# A nanobody against a Clostridium DUF4280 protein

The target is a DUF4280 domain-containing protein from Clostridium, possibly a single domain of it. The site is a patch of strands and loops that includes a cysteine-rich stretch near the N terminus.

Target sequence: MGVEYIVRGAVMCCSCGSCPSNIKIPISHGSYVDNVPILNKTDNTTANISTFGICILTEKPCVVSPGQWTDVQEDKLISGNPALTTNSIMFTNCGGIIRFITSGQ

Starting nanobody sequence: QVQLQESGGGLVQAGGSLRLSCAASGSTEIIYEMGWYRQAPGKEREFVATILLLGTTKYADSVKGRFTISRDNAKNTVYLQMNSLKPEDTAVYYCAVPAFTPERPRDLPDYWGQGTQVTVSS

Predicted structure:
Amino acid sequence: MGVEYIVRGAVMCCSCGSCPSNIKIPISHGSYVDNVPILNKTDNTTANISTFGICILTEKPCVVSPGQWTDVQEDKLISGNPALTTNSIMFTNCGGIIRFITSGQ
Amino acid sequence: QVQLQESGGGLVQAGGSLRLSCAASGSTEIIYEMGWYRQAPGKEREFVATILLLGTTKYADSVKGRFTISRDNAKNTVYLQMNSLKPEDTAVYYCAVPAFTPERPRDLPDYWGQGTQVTVSS
Repeated sequence: MGVEYIVRGAVMCCSCGSCPSNIKIPISHGSYVDNVPILNKTDNTTANISTFGICILTEKPCVVSPGQWTDVQEDKLISGNPALTTNSIMFTNCGGIIRFITSGQ
Repeated sequence: QVQLQESGGGLVQAGGSLRLSCAASGSTEIIYEMGWYRQAPGKEREFVATILLLGTTKYADSVKGRFTISRDNAKNTVYLQMNSLKPEDTAVYYCAVPAFTPERPRDLPDYWGQGTQVTVSS
């Protein structure tokens, strides 16, 4: 399977976090794959992204300060904003890197 | 249920090298953190090194610069290259994987191998 759109429940990993996290979307943008909501570039808040456990470098809880999604699908708009894909990356404001491990599909 | 199998231990002269391997099996889930701990006779088990899925590593101060942890994600295998070995590195080395519990403080891992003996003679 190649590049896929990200839907609710996709698994993420942080570069320094000890645990994975599932991306959340409390309120759908109105687009779906198999009845599961698709995420877009604006899904970049603490409502979408929670903790990745303990940061192994600081030995403190991984405090996620979400940044902006990059490498988004610019030619596929979900409610007016580019869709997230398995290639999408976020550089957090605390120096971490978030990547998708699964699409949720 | 994760099963961990260590290999590569043995007897080596001081200043020598060993490479430990640990293969994880029995789980269809991705293993996000894999690590090494060791226990010398009469001492508590101590942290040696850990590596995350994306490659970030951490080492105990006592092994920095001498030991290197790496992993092969396709094989779910973690390695510990141990160079410039000293008699105080003598211990049973355990491969370990934490349970996926992001809410609690980082404690000892939940899954452990049976261990492999490393003995460094002077």

Numbering is sequential along each chain and follows no antibody scheme. All structures and outcomes here are computed, with nothing measured in the lab. Each variant is compared with the template, the best design so far. The first template is the starting nanobody, which has no reliably placed binding pose.

## Positions across the three binding loops

For Lys58→Phe/Pro102→Leu, in CDR2 and CDR3, predicted affinity is compromised. The pair removes a positive charge and a rigid ring in favor of hydrophobic groups, but without a settled pose neither can be tied to a contact.

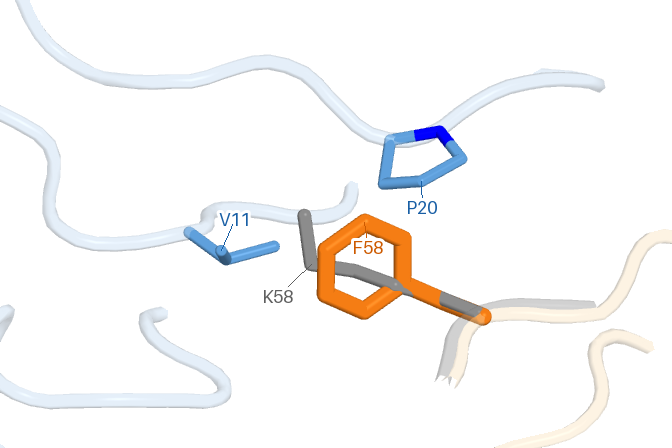
Lys58→Phe near target Val11 and Pro20, with the old binder overlaid on the new pose; in close-ups the old side chain is gray, the new one orange and target residues blue. In every panel, a dashed line is a polar contact in that particular model; the discussion ignores those that don't recur across predictions.

Tyr32→Leu, placed in the template's CDR1, leaves predicted binding about where it was. The leucine rests against target Cys13, Cys19 and Pro20, which suit a nonpolar side chain, yet these contacts bring no clear gain and Tyr32 stays.

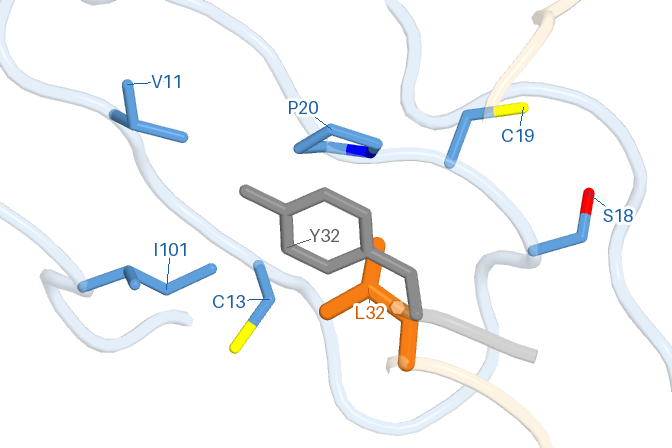
Tyr32→Leu with target Cys13, Cys19 and Pro20.

The Leu53→Tyr variant is thought to be about as able to bind as the template. An aromatic ring at this CDR2 position leaves the pose uncertain, and it is not kept.

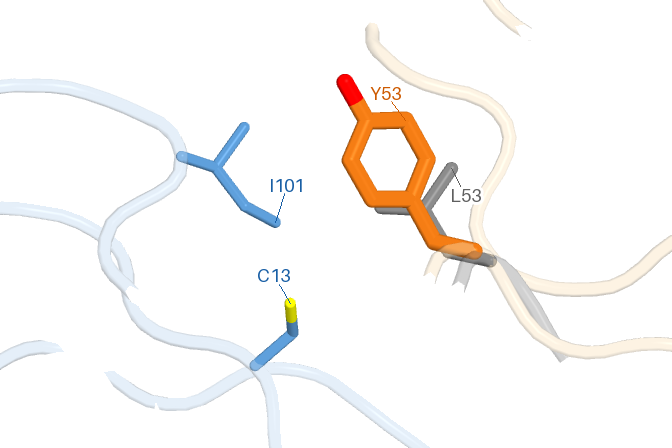
Leu53→Tyr with target Cys13 and Ile101.

Leu54→Val, next along CDR2, seems to hurt modelled binding. Valine is shorter and branches closer to the backbone, so lost reach is a possible cause, though there are no dependable contacts to show it.

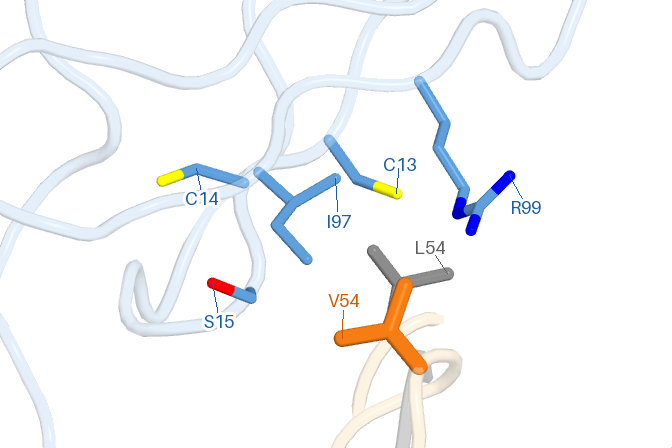
Leu54→Val with target Cys13, Ser15 and Arg99.

Once Glu33→Asp/Lys58→Gln is introduced, the predicted interaction weakens. One change shortens an acid in CDR1 and the other neutralizes a base in CDR2. The binder remains unplaced, and their effects cannot be separated.

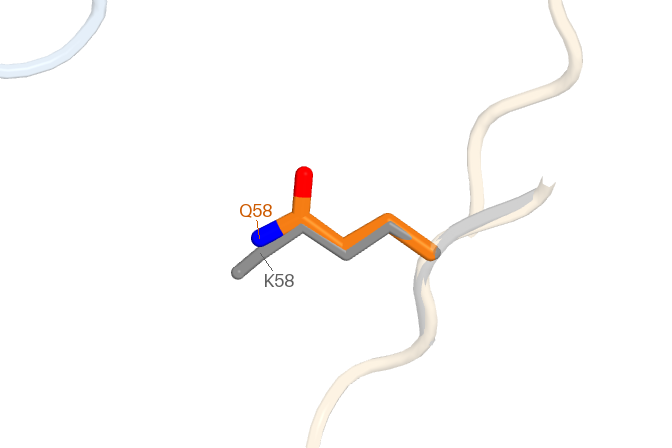
Lys58→Gln, with the old binder overlaid on the new pose and no target residue close enough to draw.

With Tyr32→Trp, predicted affinity falls. The larger ring system yields no trustworthy pose, so contacts offer no explanation.

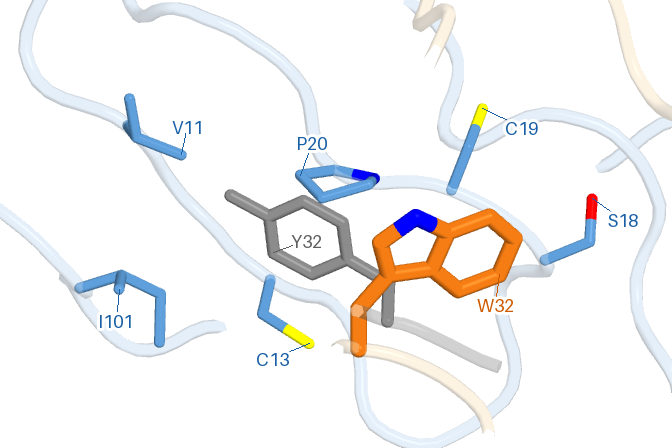
Tyr32→Trp with target Cys13, Ser18, Cys19 and Pro20.

Arg106→Lys in CDR3 leaves computed binding essentially unshifted. The positive charge is conserved and the pose is still unresolved, so the template keeps its arginine.

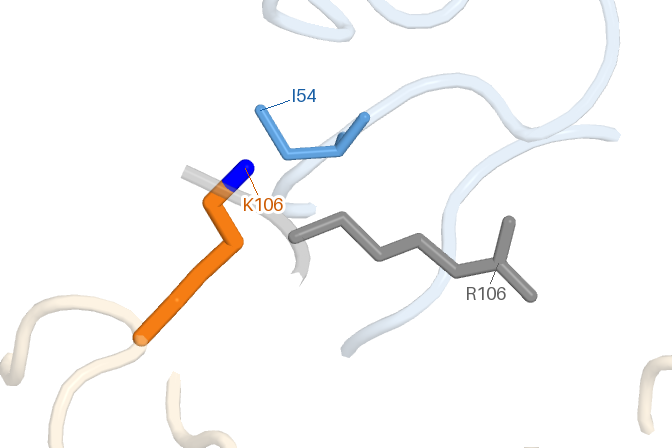
Arg106→Lys near target Ile54, with the old binder overlaid on the new pose.

## CDR2 and its neighboring loops

The Tyr32→Leu/Leu52→Ile variant is thought to be less able to bind. The placement seen with Leu32 alone disappears. Since that change was roughly neutral by itself, the loss points to Ile52 in CDR2, at least in this combination, perhaps because its branching fits poorly.

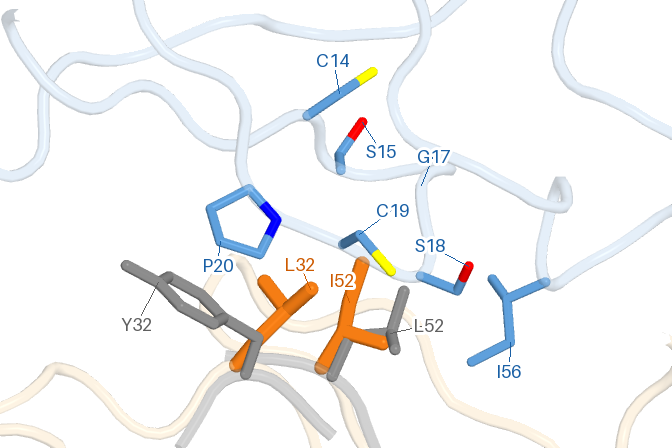
Tyr32→Leu/Leu52→Ile with target Cys19, Pro20 and Ile56.

Leu54→Ser/Thr56→Leu appears to hurt predicted binding. The pair effectively swaps a nonpolar and a hydroxyl-bearing side chain within CDR2, and no firm pose emerges to show which matters.

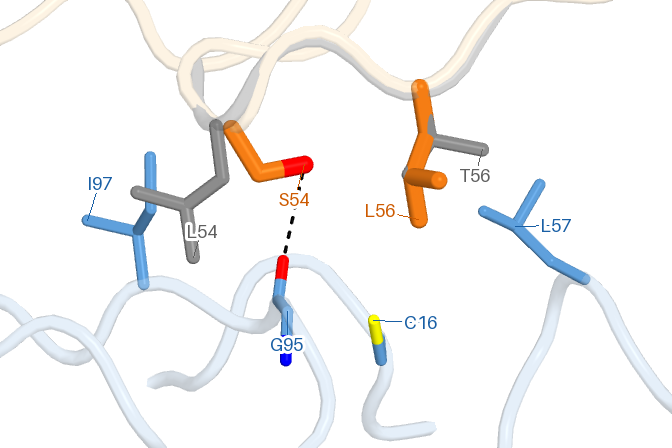
Leu54→Ser/Thr56→Leu near target Cys16, Leu57 and Ile97, with the old binder overlaid on the new pose.

Once Tyr32→Lys/Pro102→Arg is introduced, the modelled interaction weakens. Long, positively charged side chains replace rings in CDR1 and CDR3, and neither finds a dependable partner on the target.

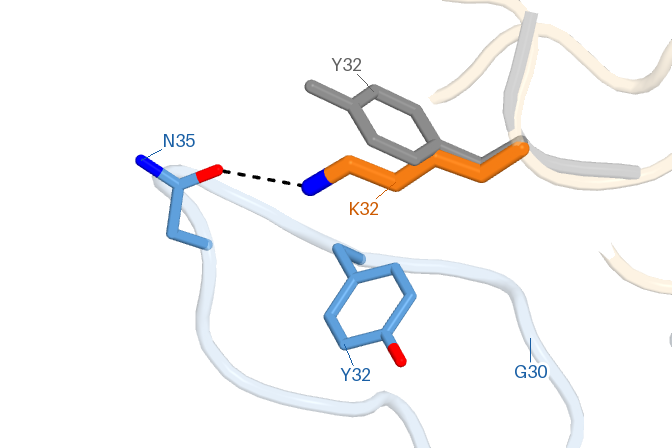
Tyr32→Lys near target Gly30, Tyr32 and Asn35, with the old binder overlaid on the new pose.

For Leu54→Ser/Pro105→Trp, predicted affinity is reduced. This shrinks a CDR2 side chain while enlarging one in CDR3, again without a defined pose. Every variant so far that replaces Leu54 has fared worse, although only the valine was tested alone.

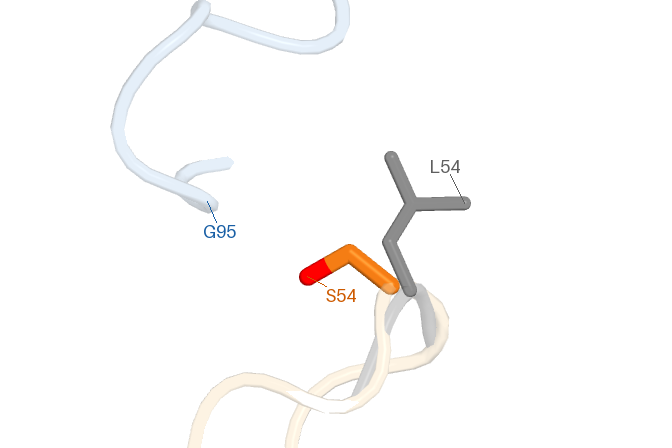
Leu54→Ser near target Gly95, with the old binder overlaid on the new pose.

## CDR3 and the surrounding contacts

Pro102→Ile, placed in the template, shifts predicted binding strongly in its favor. The nanobody now takes a defined pose, with Ile102 lying against target Val11, Pro20, Ser21 and Asn22. A branched hydrocarbon plausibly covers the valine and proline well, and removing the binder's proline may also free the loop backbone. This variant becomes the template.

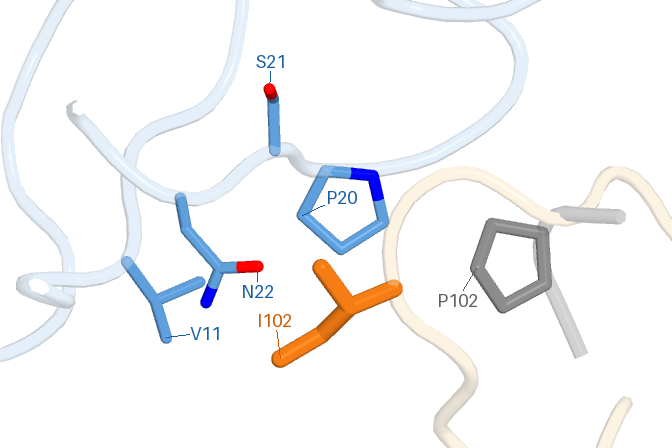
Pro102→Ile with target Val11, Pro20, Ser21 and Asn22, and the old binder overlaid on the new pose.

The Ile102→Leu variant is expected to bind about as well. Leucine keeps target Pro20, Ser21 and Asn22 but loses Val11. Binder Glu103 also loses its hydrogen bond to the target Asn22 backbone, and binder Pro105 leaves target Cys19, so these contacts appear dispensable here. Ile102 stays.

This variant differs from the earlier Lys58→Phe/Pro102→Leu only at position 58, which implicates Phe58 in that pair's poor prediction.

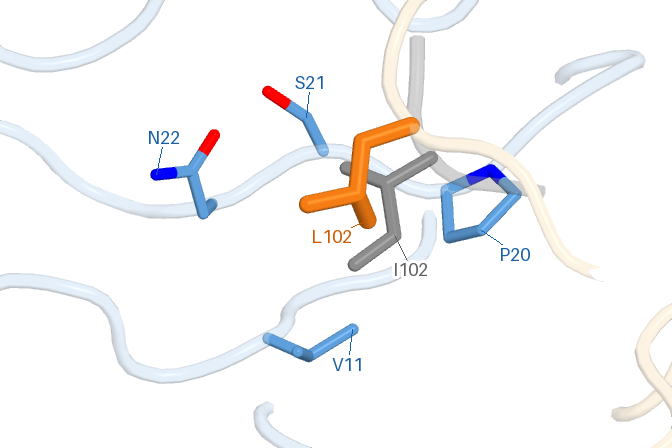
Ile102→Leu with target Val11, Pro20, Ser21 and Asn22.

Leu54→Phe/Glu103→Asp seems to hurt computed binding. Phe54 still touches target Cys13 and Arg99 but gives up Ser15. Asp103 retains the salt bridge to target Lys24 and the hydrogen bonds with Pro20 and Ser21, but loses Ser50, Thr51 and the Asn22 backbone, as might be expected of a shorter acid. Binder Pro105 again leaves target Cys19. Either change could be responsible.

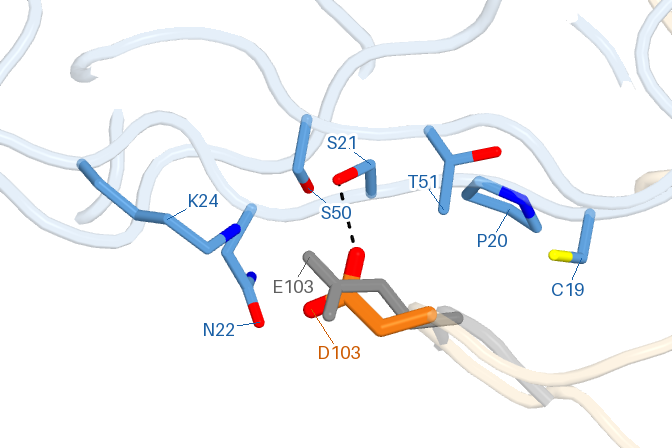
Glu103→Asp with target Ser21, Asn22, Lys24, Ser50 and Thr51.

Once Thr56→Asp/Thr101→Ser is introduced, the predicted interaction weakens sharply, and the defined pose is lost. In the template, binder Thr56 hydrogen-bonds to the target Ser15 backbone and nestles against Cys16, Ile56 and Leu57, whereas binder Thr101 only grazes target Cys19 and Pro20. A charge in the largely nonpolar surroundings of position 56 is the likelier cause, though no variant isolates it.

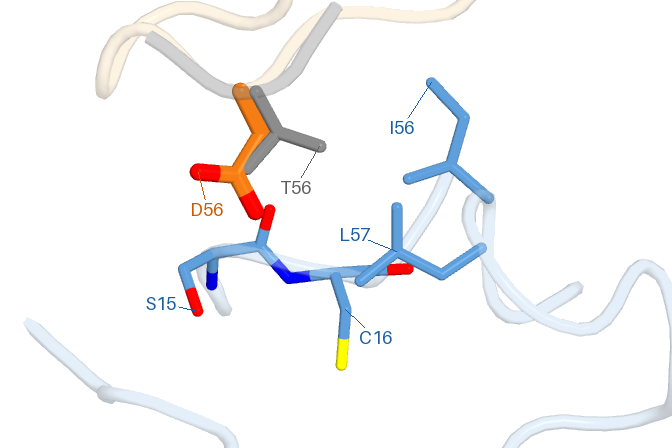
Thr56→Asp with target Ser15, Cys16, Ile56 and Leu57.

For Tyr32→Trp, now made alongside Ile102, predicted affinity is compromised. Binder Tyr32 lies on target Cys13, Ser18, Cys19 and Pro20 and hydrogen-bonds to the Gly17 backbone. Tryptophan bonds to the Ser18 backbone instead and loses Cys13, while binder Glu103 loses its bond to target Asn22. Since tryptophan fares worse in both templates and the smaller leucine was tolerated, excess bulk is a reasonable inference.

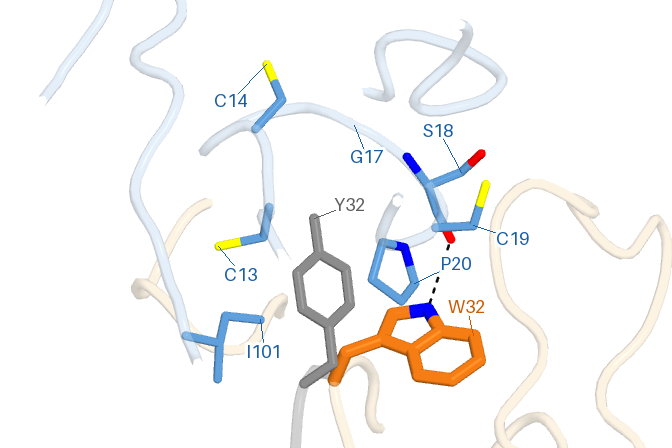
Tyr32→Trp with target Cys13, Gly17, Ser18, Cys19 and Pro20.

Arg104→Ile leaves modelled binding much where it was. Both side chains merely brush target Cys19, which may explain why trading a charge for a hydrocarbon matters so little. Arg104 is retained.

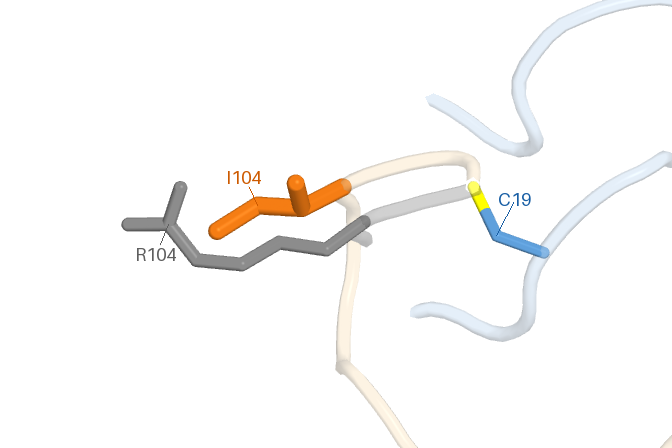
Arg104→Ile with target Cys19.

The Pro98→Lys/Ile102→Pro variant is thought to be far better able to bind, and it becomes the template. Position 98 has no persistent target contact before or after, but the CDR3 contacts rearrange. The restored Pro102 makes a backbone hydrogen bond to target Asn22 and rests on target Thr102. Binder Phe100 gains target Val11 and Ile101, and binder Pro105 gains Val11, while binder Glu103 releases target Pro20 and Ser21.

Because position 102 returns to its original residue, this variant differs from the start only by Pro98→Lys, which therefore accounts for the gain over the start. The effect is probably indirect: replacing a proline at the base of CDR3 may let the loop present its nonpolar side chains better.

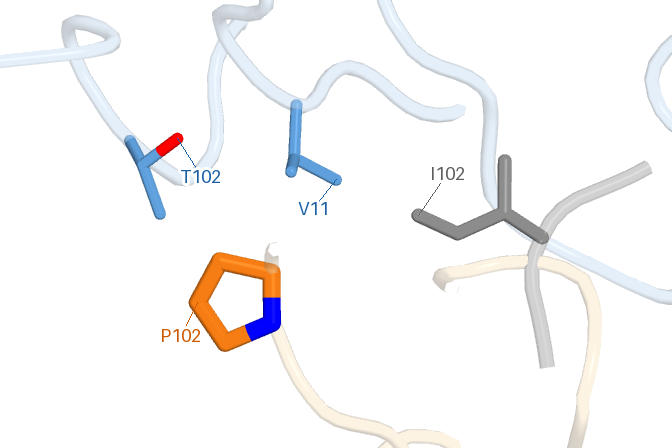
Ile102→Pro with target Val11 and Thr102, and the old binder overlaid on the new pose.

## The interface as a whole

The best design overall carries Pro98→Lys alone. It is predicted to bind far better than the start, with a confidently modelled interface.

Final nanobody sequence: QVQLQESGGGLVQAGGSLRLSCAASGSTEIIYEMGWYRQAPGKEREFVATILLLGTTKYADSVKGRFTISRDNAKNTVYLQMNSLKPEDTAVYYCAVKAFTPERPRDLPDYWGQGTQVTVSS

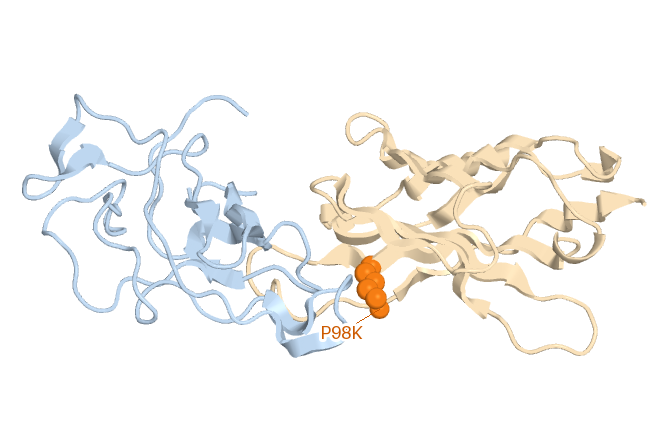
The final complex, with the target pale blue, the binder pale orange and the side chain that differs from the start as orange spheres.

The predictions favor nonpolar cover for the target's cysteine-rich stretch and nearby hydrophobic residues, with polar contacts around it. In CDR1, binder Tyr32 spans target Cys13 and Gly17 to Pro20, using both its ring and a hydrogen bond. Binder Ile30, with Leu53 of CDR2, covers target Ile101.

In CDR2, the predictions favor leucines at position 52, against target Cys16 and Ile56, and at position 54, against target Cys13 and Arg99. Position 56 suits a small, uncharged side chain that can both pack and bond to the target Ser15 backbone. Position 58 suits lysine, which forms a salt bridge with target Glu59 and a hydrogen bond to the Ile56 backbone.

In CDR3, binder Phe100, Pro105 and Leu108 together cover target Val11, Cys19, Pro20 and Ile101. Binder Pro102 bonds to target Asn22, and binder Arg106 hydrogen-bonds to target Ser21, Ser50 and the Thr51 backbone.

The predictions disfavor tryptophan at 32, valine at 54 and phenylalanine at 58, and less certainly isoleucine at 52 and an acid at 56. Above all, they disfavor keeping prolines at both 98 and 102: each large gain comes with one of them replaced, which suggests that the shape of CDR3 matters as much as the side chains it carries.